# A nanobody interface on the molybdopterin synthase sulfur carrier subunit

A methionine in a loop between a strand and an acidic helix marks this site on the bacterial molybdopterin synthase sulfur carrier subunit. The binder is a 124-residue nanobody. All structures and binding outcomes are computational estimates, and none has been measured.

Target sequence: MLNSSVLSKTAIDHDSKQLSPTIEIKIECFGAIERLLPSDLSLQTKSGMTISDILDDLICRYPKAESLLDRCACAIGEDIIPRQTLLESDSTVVLLSPVAGG

Starting nanobody: QVQLQESGGGLVQAGGSLRLSCTTSGFTRSLRVGSWFRQAPGEEREFVGAISRSGSVTDYADSVKGRFTISRDNAKNTFYLQMNSLKTEDTAVYYCAKGISYYSWDRPEEYLYWGQGTQVTVSS

The predicted pose of the binder on its target:
């Protein structure tokens, strides 16, 4: 019987083509926020979401991190980037939590 | 308490337009995905479209693309469905929903909160 597994795969492929592309966003944390988020954190989302959208998703999932997530700087590679930046492909977003006093 | 309430449904001739509203209240956290689903009698709920918190991404079911537009007004805690060029097959109860998942937002199980539904009837 070969029919069931082939049909299942075909149906899944059709559904995924109707919507905005899914991308993977990896989150790397630096500073105090490391203790409040999982160490191997990634999210699947849609191409075109802003960093602000992603941070709001994280606050929903990890409410204890809200204060630090509201205050952290965000980077891709070596560049500090604004929260309104669109994420159009798989990316690693670095969260740089503030440190007291400096 | 968290509440969602649809409004704006009714009877409309084919080719006509309607605008549905979903007013939300009681959210203390960013449950940011907003979506519309619909259900005709004897059928499962069908995805209509979704919008991100910022509005930067929208998705639509193929059956409504080009005819329906989702928008939101975050200051009013409201999101909308503008339905143009309505067809008799658009007849259904329309539900708004809010959830947290951005990547599977066409799946009803991703939504934590649902409105009560508003009837849209398109006559020929």
């Amino acid at each position: 019987m070969l029919n069931s597994s082939v049909l299942s795969k075909t149906a899944i492929d059709h559904d995924s083509k109707q919507l905005s592309p899914t991308i993977e966003i990896k989150i790397e944390c630096f500073g105090a926020i490391e203790r409040l988020l999982p160490s191997d954190l990634s999210l699947q989302t849609k191409s075109g979401m802003t960093i602000s959208d992603i941070l709001d998703d994280l606050i929903c999932r990890y409410p204890k991190a809200e204060s630090l997530l509201d205050r952290c700087a965000c980077a891709i590679g070596e560049d500090i980037i604004p929260r309104q930046t669109l994420l159009e492909s798989d990316s690693t977003v670095v969260l740089l939590s503030p440190v007291a006093g400096g | 308490q968290v509440q969602l309430q649809e409004s704006g449904g009714g009877l409309v001739q084919a080719g006509g337009s309607l605008r549905l509203s979903c007013t939300t209240s009681g959210f203390t956290r960013s449950l940011r995905v907003g979506s519309w689903f619909r259900q005709a009698p004897g059928e499962e709920r069908e995805f209509v479209g979704a919008i991100s918190r910022s509005g930067s991404v929208t998705d639509y079911a193929d059956s409504v693309k080009g005819r329906f537009t989702i928008s939101r007004d975050n200051a009013k805690n409201t999101f909308y469905l503008q339905m143009n060029s309505l067809k008799t097959e658009d007849t259904a109860v329309y539900y708004c929903a809010k959830g947290i998942s951005y990547y599977s937002w066409d799946r009803p199980e991703e939504y934590l909160y649902w409105g009560q539904g508003t009837q849209v009837t398109v006559s020929s």

Numbering is sequential along each chain and follows no antibody scheme. Initially, binder S52, V57, Y102 and W105 surround target M49, while binder R29, R32 and R53 pair with acidic residues on the target's helices. Each mutant is built on the current lead, the best design so far.

## CDR2 and the target's methionine loop

V57A probably leaves the binder holding the target far less tightly, according to the prediction. In the current lead, this CDR2 valine rests against target G48 and M49, whereas the mutant cannot be placed reliably. Alanine may be too short to cover the loop.

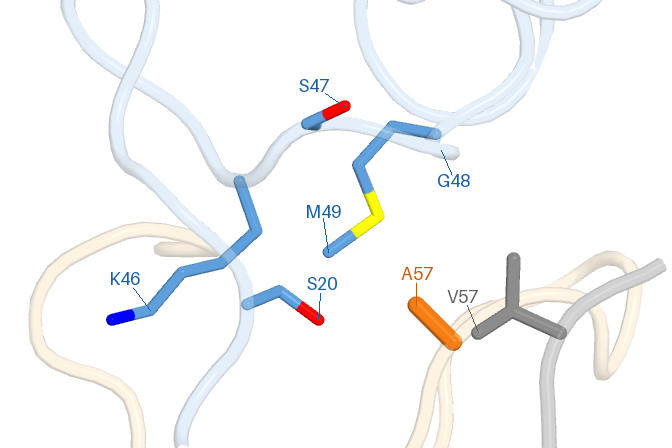
V57A beside target G48 and M49, with the old side chain in gray, the new one in orange and target residues in blue. Throughout, dashed lines are the polar contacts of just the one model drawn; the discussion ignores those that don't recur across predictions.

Computed binding for R53L is essentially unaltered, and the mutation is not kept. The CDR2 arginine forms salt bridges with target D53 and D56 and a hydrogen bond to target S52. Leucine retains only the packing against D56, and binder Y103 loses its backbone hydrogen bond to target K46. The contacts do not explain why these losses cost so little.

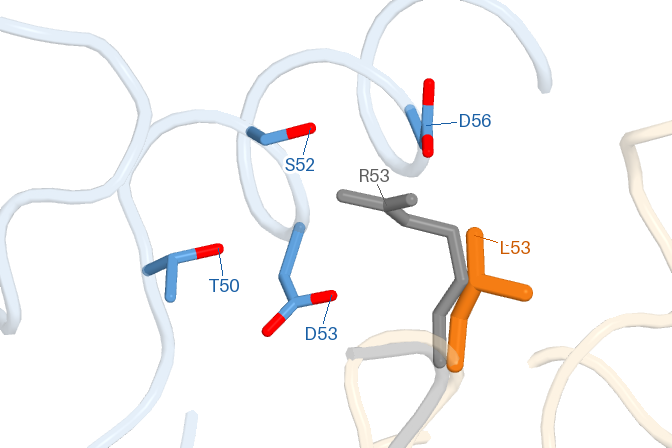
R53L near target S52, D53 and D56.

Judged against the current lead, S56T, I100V, Y102V and D106Q together confer greatly diminished predicted binding. Beforehand, binder S56 hydrogen-bonds to the target G48 backbone, while in CDR3, I100 touches target C60, Y102 meets target T45, M49 and D53, and D106 touches target L19. The mutant has no dependable binding mode, and no single mutation can be blamed.

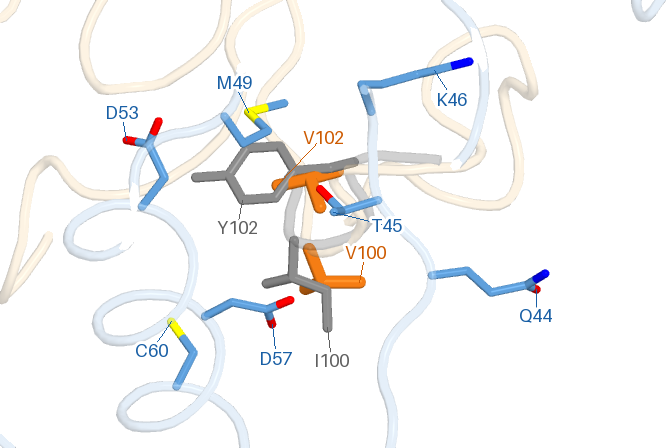
Y102V and I100V laid onto the earlier design's pose, near target T45, M49, D53 and C60.

With S56L, modelled affinity worsens. Leucine lacks the hydroxyl with which serine can bond to the target G48 backbone, and the mutant's placement becomes uncertain. Either the lost polarity or the added bulk could be responsible.

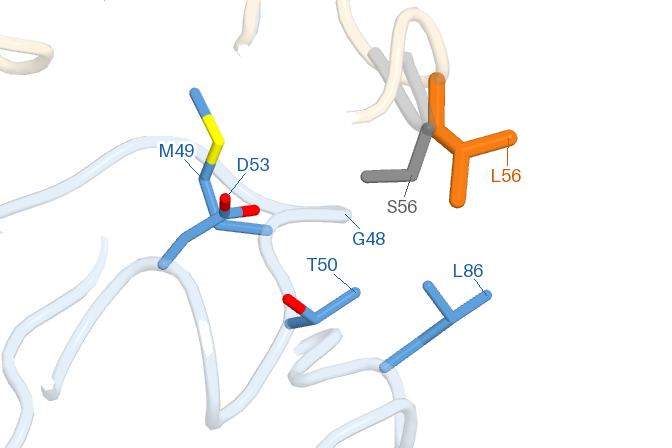
S56L beside target G48, M49 and T50.

V57R is expected to leave the binder attached far less tightly. Valine's packing on target G48 and M49 gives way to an ill-defined complex. Since alanine also fares badly, the loop seems to suit a medium-sized nonpolar side chain. The starting design remains the current lead.

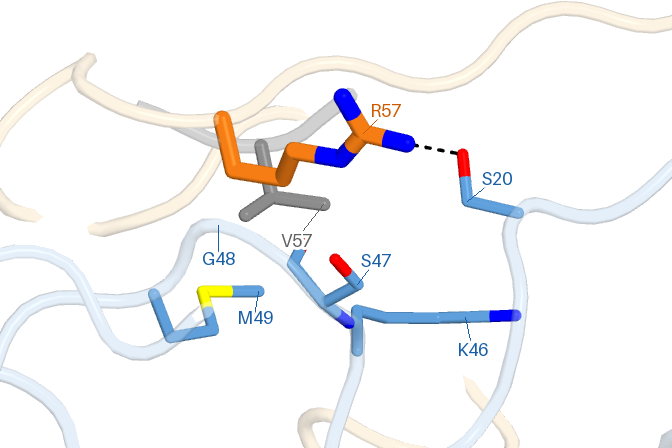
V57R beside target K46, G48 and M49.

## CDR3, the target strand and the adjoining loops

Computed binding for Y103V is tighter, and this mutant becomes the current lead. The CDR3 tyrosine lies against target T22 and Q44; valine covers Q44 and T45 and keeps the backbone hydrogen bond to target K46. Its branched side chain, common in strands, may fit better along this one. Elsewhere, binder S30 gains contact with target C60 and binder V57 with target K46, while binder Y102 leaves target T45.

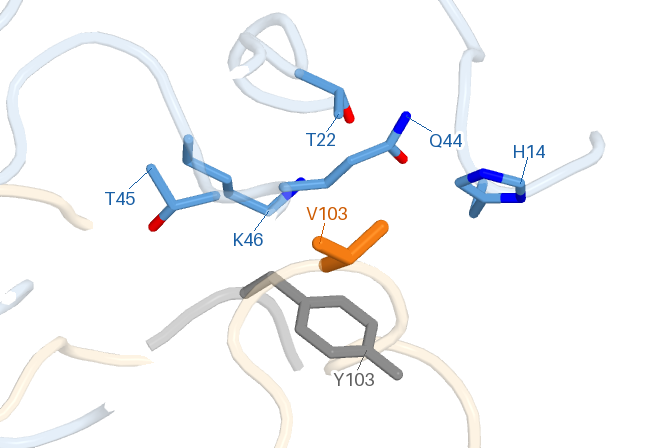
Y103V against target T22, Q44, T45 and K46.

Relative to the current lead, D106T confers diminished predicted binding. Both side chains touch target L19, but binder V103 loses its backbone hydrogen bond to target K46 and binder R53 its packing on target D56. The cost may therefore be indirect, and it comes despite a hydrogen bond gained between framework K65 and the target Q18 backbone.

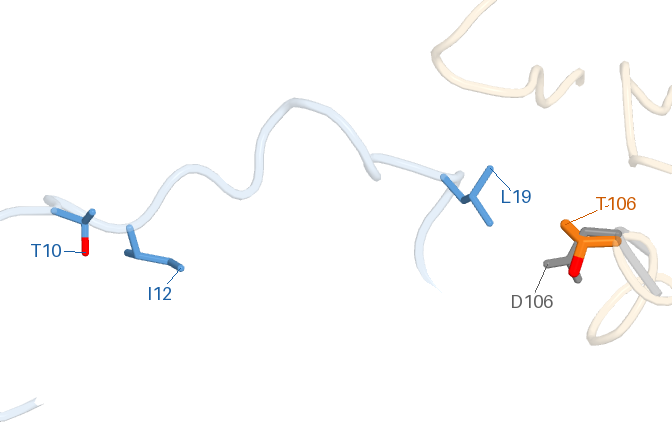
D106T near target T10, I12 and L19.

For V57A on the Y103V background, modelled affinity worsens sharply. Binder V57 now spans target K46, G48 and M49, and shortening it again leaves no trustworthy arrangement of the two proteins.

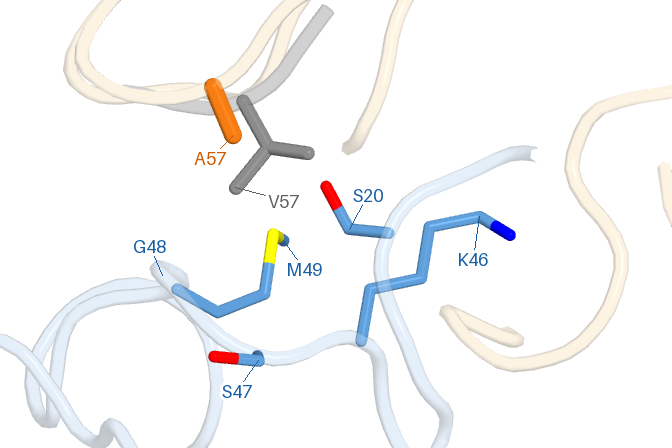
V57A alongside target K46, G48 and M49.

Together, S52V, S56L, S104T and D106F are predicted to leave the binder bound far less tightly. In the current lead, binder S52 touches target M49, S56 bonds to target G48, D106 touches target L19, and S104 has no lasting partner. The mutant cannot be positioned with confidence. S56L is unfavorable alone in the starting design, but the shares here cannot be separated.

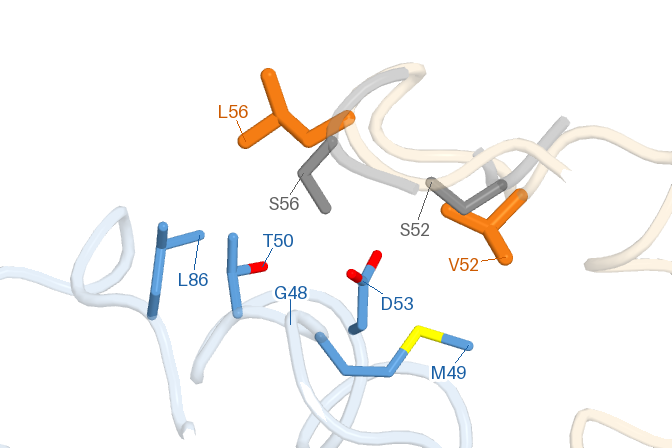
S56L and S52V near target G48, M49 and D53.

Computed binding for V103A is weaker. Alanine keeps the contact with target Q44 and the backbone bond to target K46 but no longer reaches T45, suggesting that valine's methyl groups matter. The binder shifts: its R29 leaves target I59, and its R32 loses packing and a salt bridge with target D57. Contacts regained by binder K65 and Y102 do not compensate.

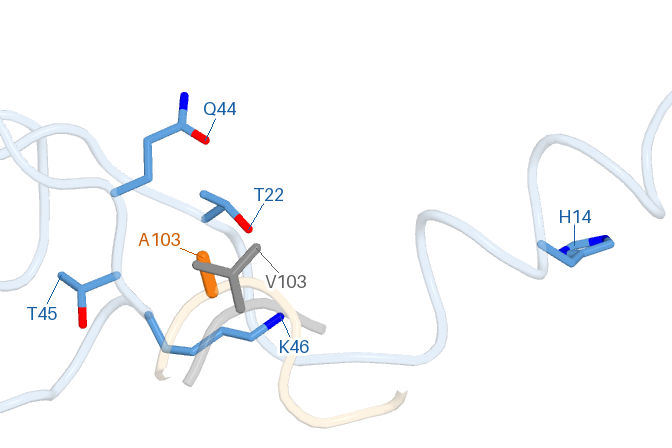
V103A against target Q44, T45 and K46.

## The acidic helix and its margins

Judged against the current lead, S54G confers diminished modelled binding. The CDR2 serine hydrogen-bonds to target D53, which glycine only grazes, and binder R53 stops packing against target D56. The missing hydroxyl is a plausible cause, as is greater loop flexibility.

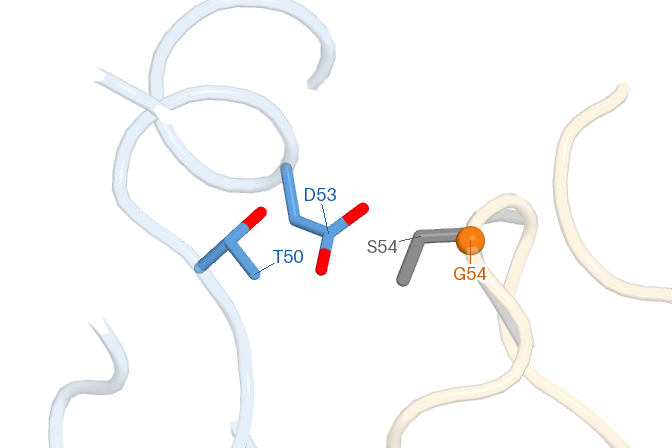
S54G near target T50 and D53.

With Y102L, predicted affinity improves, and the mutation joins Y103V in the current lead. The tyrosine rests on target M49, whereas leucine, in a shifted pose, contacts target T45, D53 and D57 and makes a main-chain hydrogen bond with the target K46 backbone. The smaller side chain may settle more easily between strand and helix. Binder R32 and R53 gain contacts with target D53, although binder S54 loses its bond there, and binder V57 and V103 lose their respective packing and hydrogen bond with target K46.

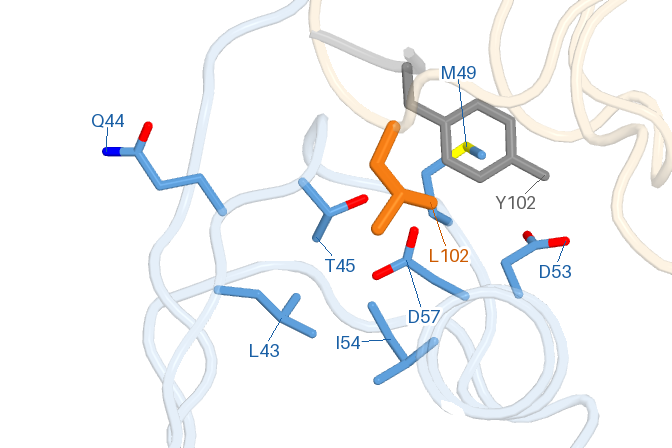
Y102L among target T45, M49, D53 and D57.

The combination of S52M, T58I, D59L and L102F is expected to leave the binder far less tightly bound. Before mutation, binder S52 touches target M49, T58 skims target S20, and L102 bridges the target strand and helix. Binder D59 lies against target L19 and S20, hydrogen-bonds to S20 and forms a salt bridge with target K46. No reliable complex emerges afterward. Lost polar pairing and crowding are both possible causes, but neither is isolated.

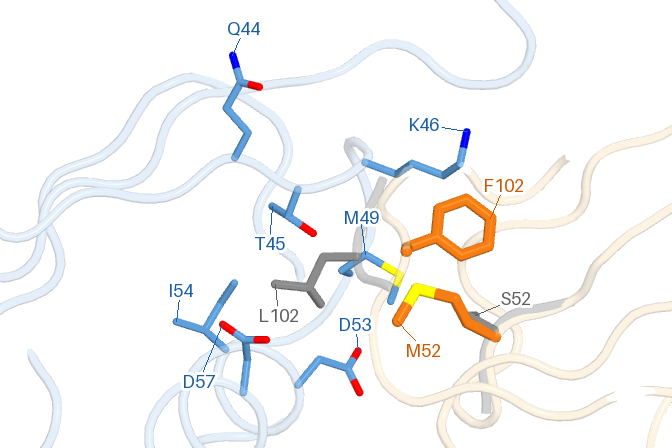
L102F and S52M laid onto the earlier design's pose, near target T45, M49, D53 and D57.

Computed binding for R29S is much weaker. In the current lead, this CDR1 arginine lies along target D56 and I59 and forms salt bridges with target D56, E66 and D70. Serine makes no persistent contact, presumably lacking the reach and charge for this acidic patch. Binder R53 also loses its salt bridge to target D53, and gains at binder R32, S54 and V57 do not offset the losses.

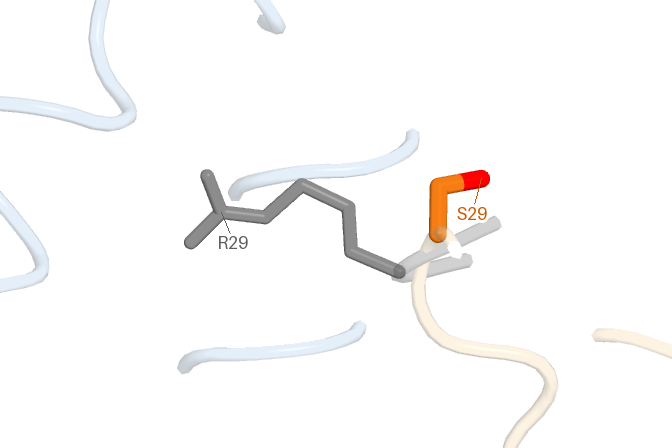
R29S with the old binder laid onto the new pose, where no target residue is close enough to be drawn.

Against the current lead, which now carries L102 and V103, V57A confers diminished predicted binding. This time a pose persists: alanine keeps valine's contact with target G48 but loses M49, supporting the inference that it is too short. Binder R29 also slips off target I59.

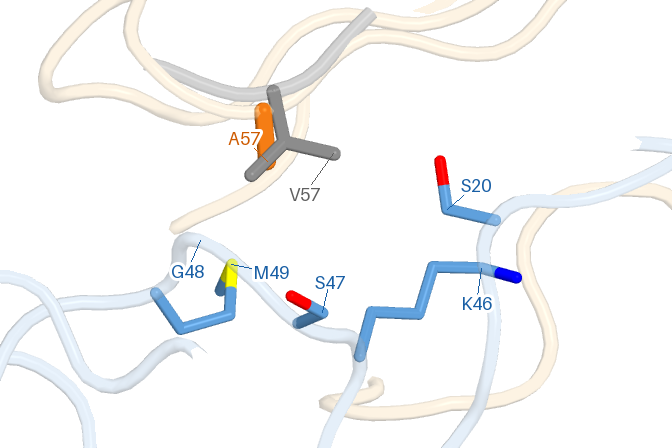
V57A next to target G48 and M49.

With R32Q, G34S, R53K and I100T together, modelled affinity improves, and all four mutations are kept. In CDR1, R32 packs against target D53 and D57 and pairs with the charge of D57, whereas glutamine hydrogen-bonds to the D53 backbone. Binder K53 retains the salt bridge to target D56 but not D53, and binder S54 regains its hydrogen bond to target D53. Binder position 34 has no stable contact before or after, while position 100 goes from none to brushing target D57. The polar contacts around the helix may be better matched, but no individual mutation can take the credit.

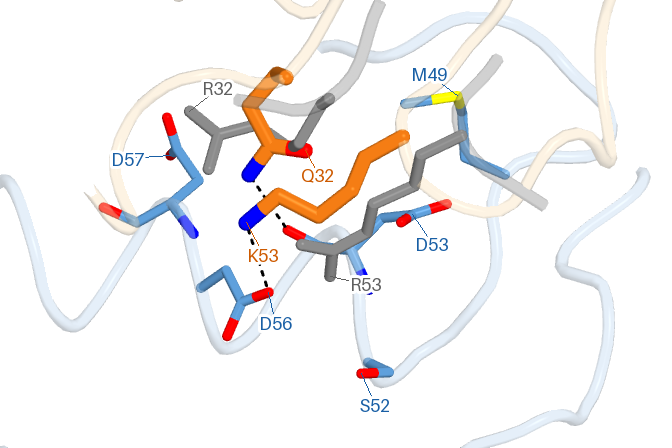
R32Q and R53K facing target D53, D56 and D57.

## The interface as a whole

The best design carries R32Q, G34S, R53K, I100T, Y102L and Y103V. Its interface is modelled with confidence, and its predicted binding is far better than that of the starting nanobody.

Final sequence: QVQLQESGGGLVQAGGSLRLSCTTSGFTRSLQVSSWFRQAPGEEREFVGAISKSGSVTDYADSVKGRFTISRDNAKNTFYLQMNSLKTEDTAVYYCAKGTSLVSWDRPEEYLYWGQGTQVTVSS

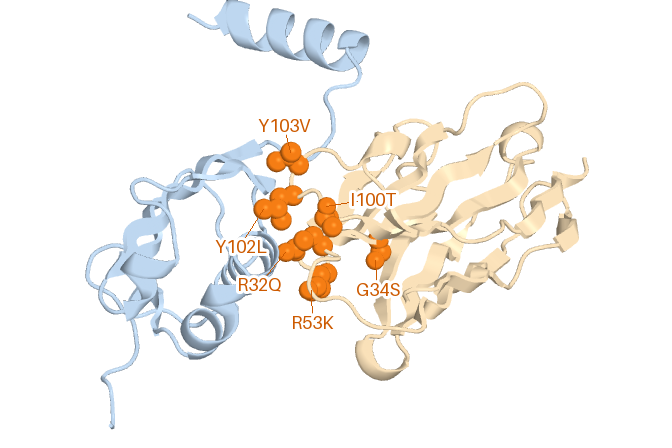
The final complex, with the target in pale blue, the binder in pale orange and the side chains that differ from the start as orange spheres.

The predictions favor medium-sized aliphatic side chains along the target's strand and loop: valine at binder position 57 over target G48 and M49, leucine at 102 between target T45 and D57, and valine at 103 on target Q44 and T45. The backbones of binder 102 and 103 both hydrogen-bond to target K46. Around this core, they favor arginine at binder 29 facing target D56, E66 and D70, serines at binder 54 and 56 for hydrogen bonding, and aspartate over threonine at 106. Binder position 53 appears more tolerant. Binder D59 and W105 also contact target K46, although neither is tested alone.

The changes predicted to be worth avoiding in the binder are alanine or arginine at 57, alanine at 103, serine at 29, glycine at 54 and leucine at 56.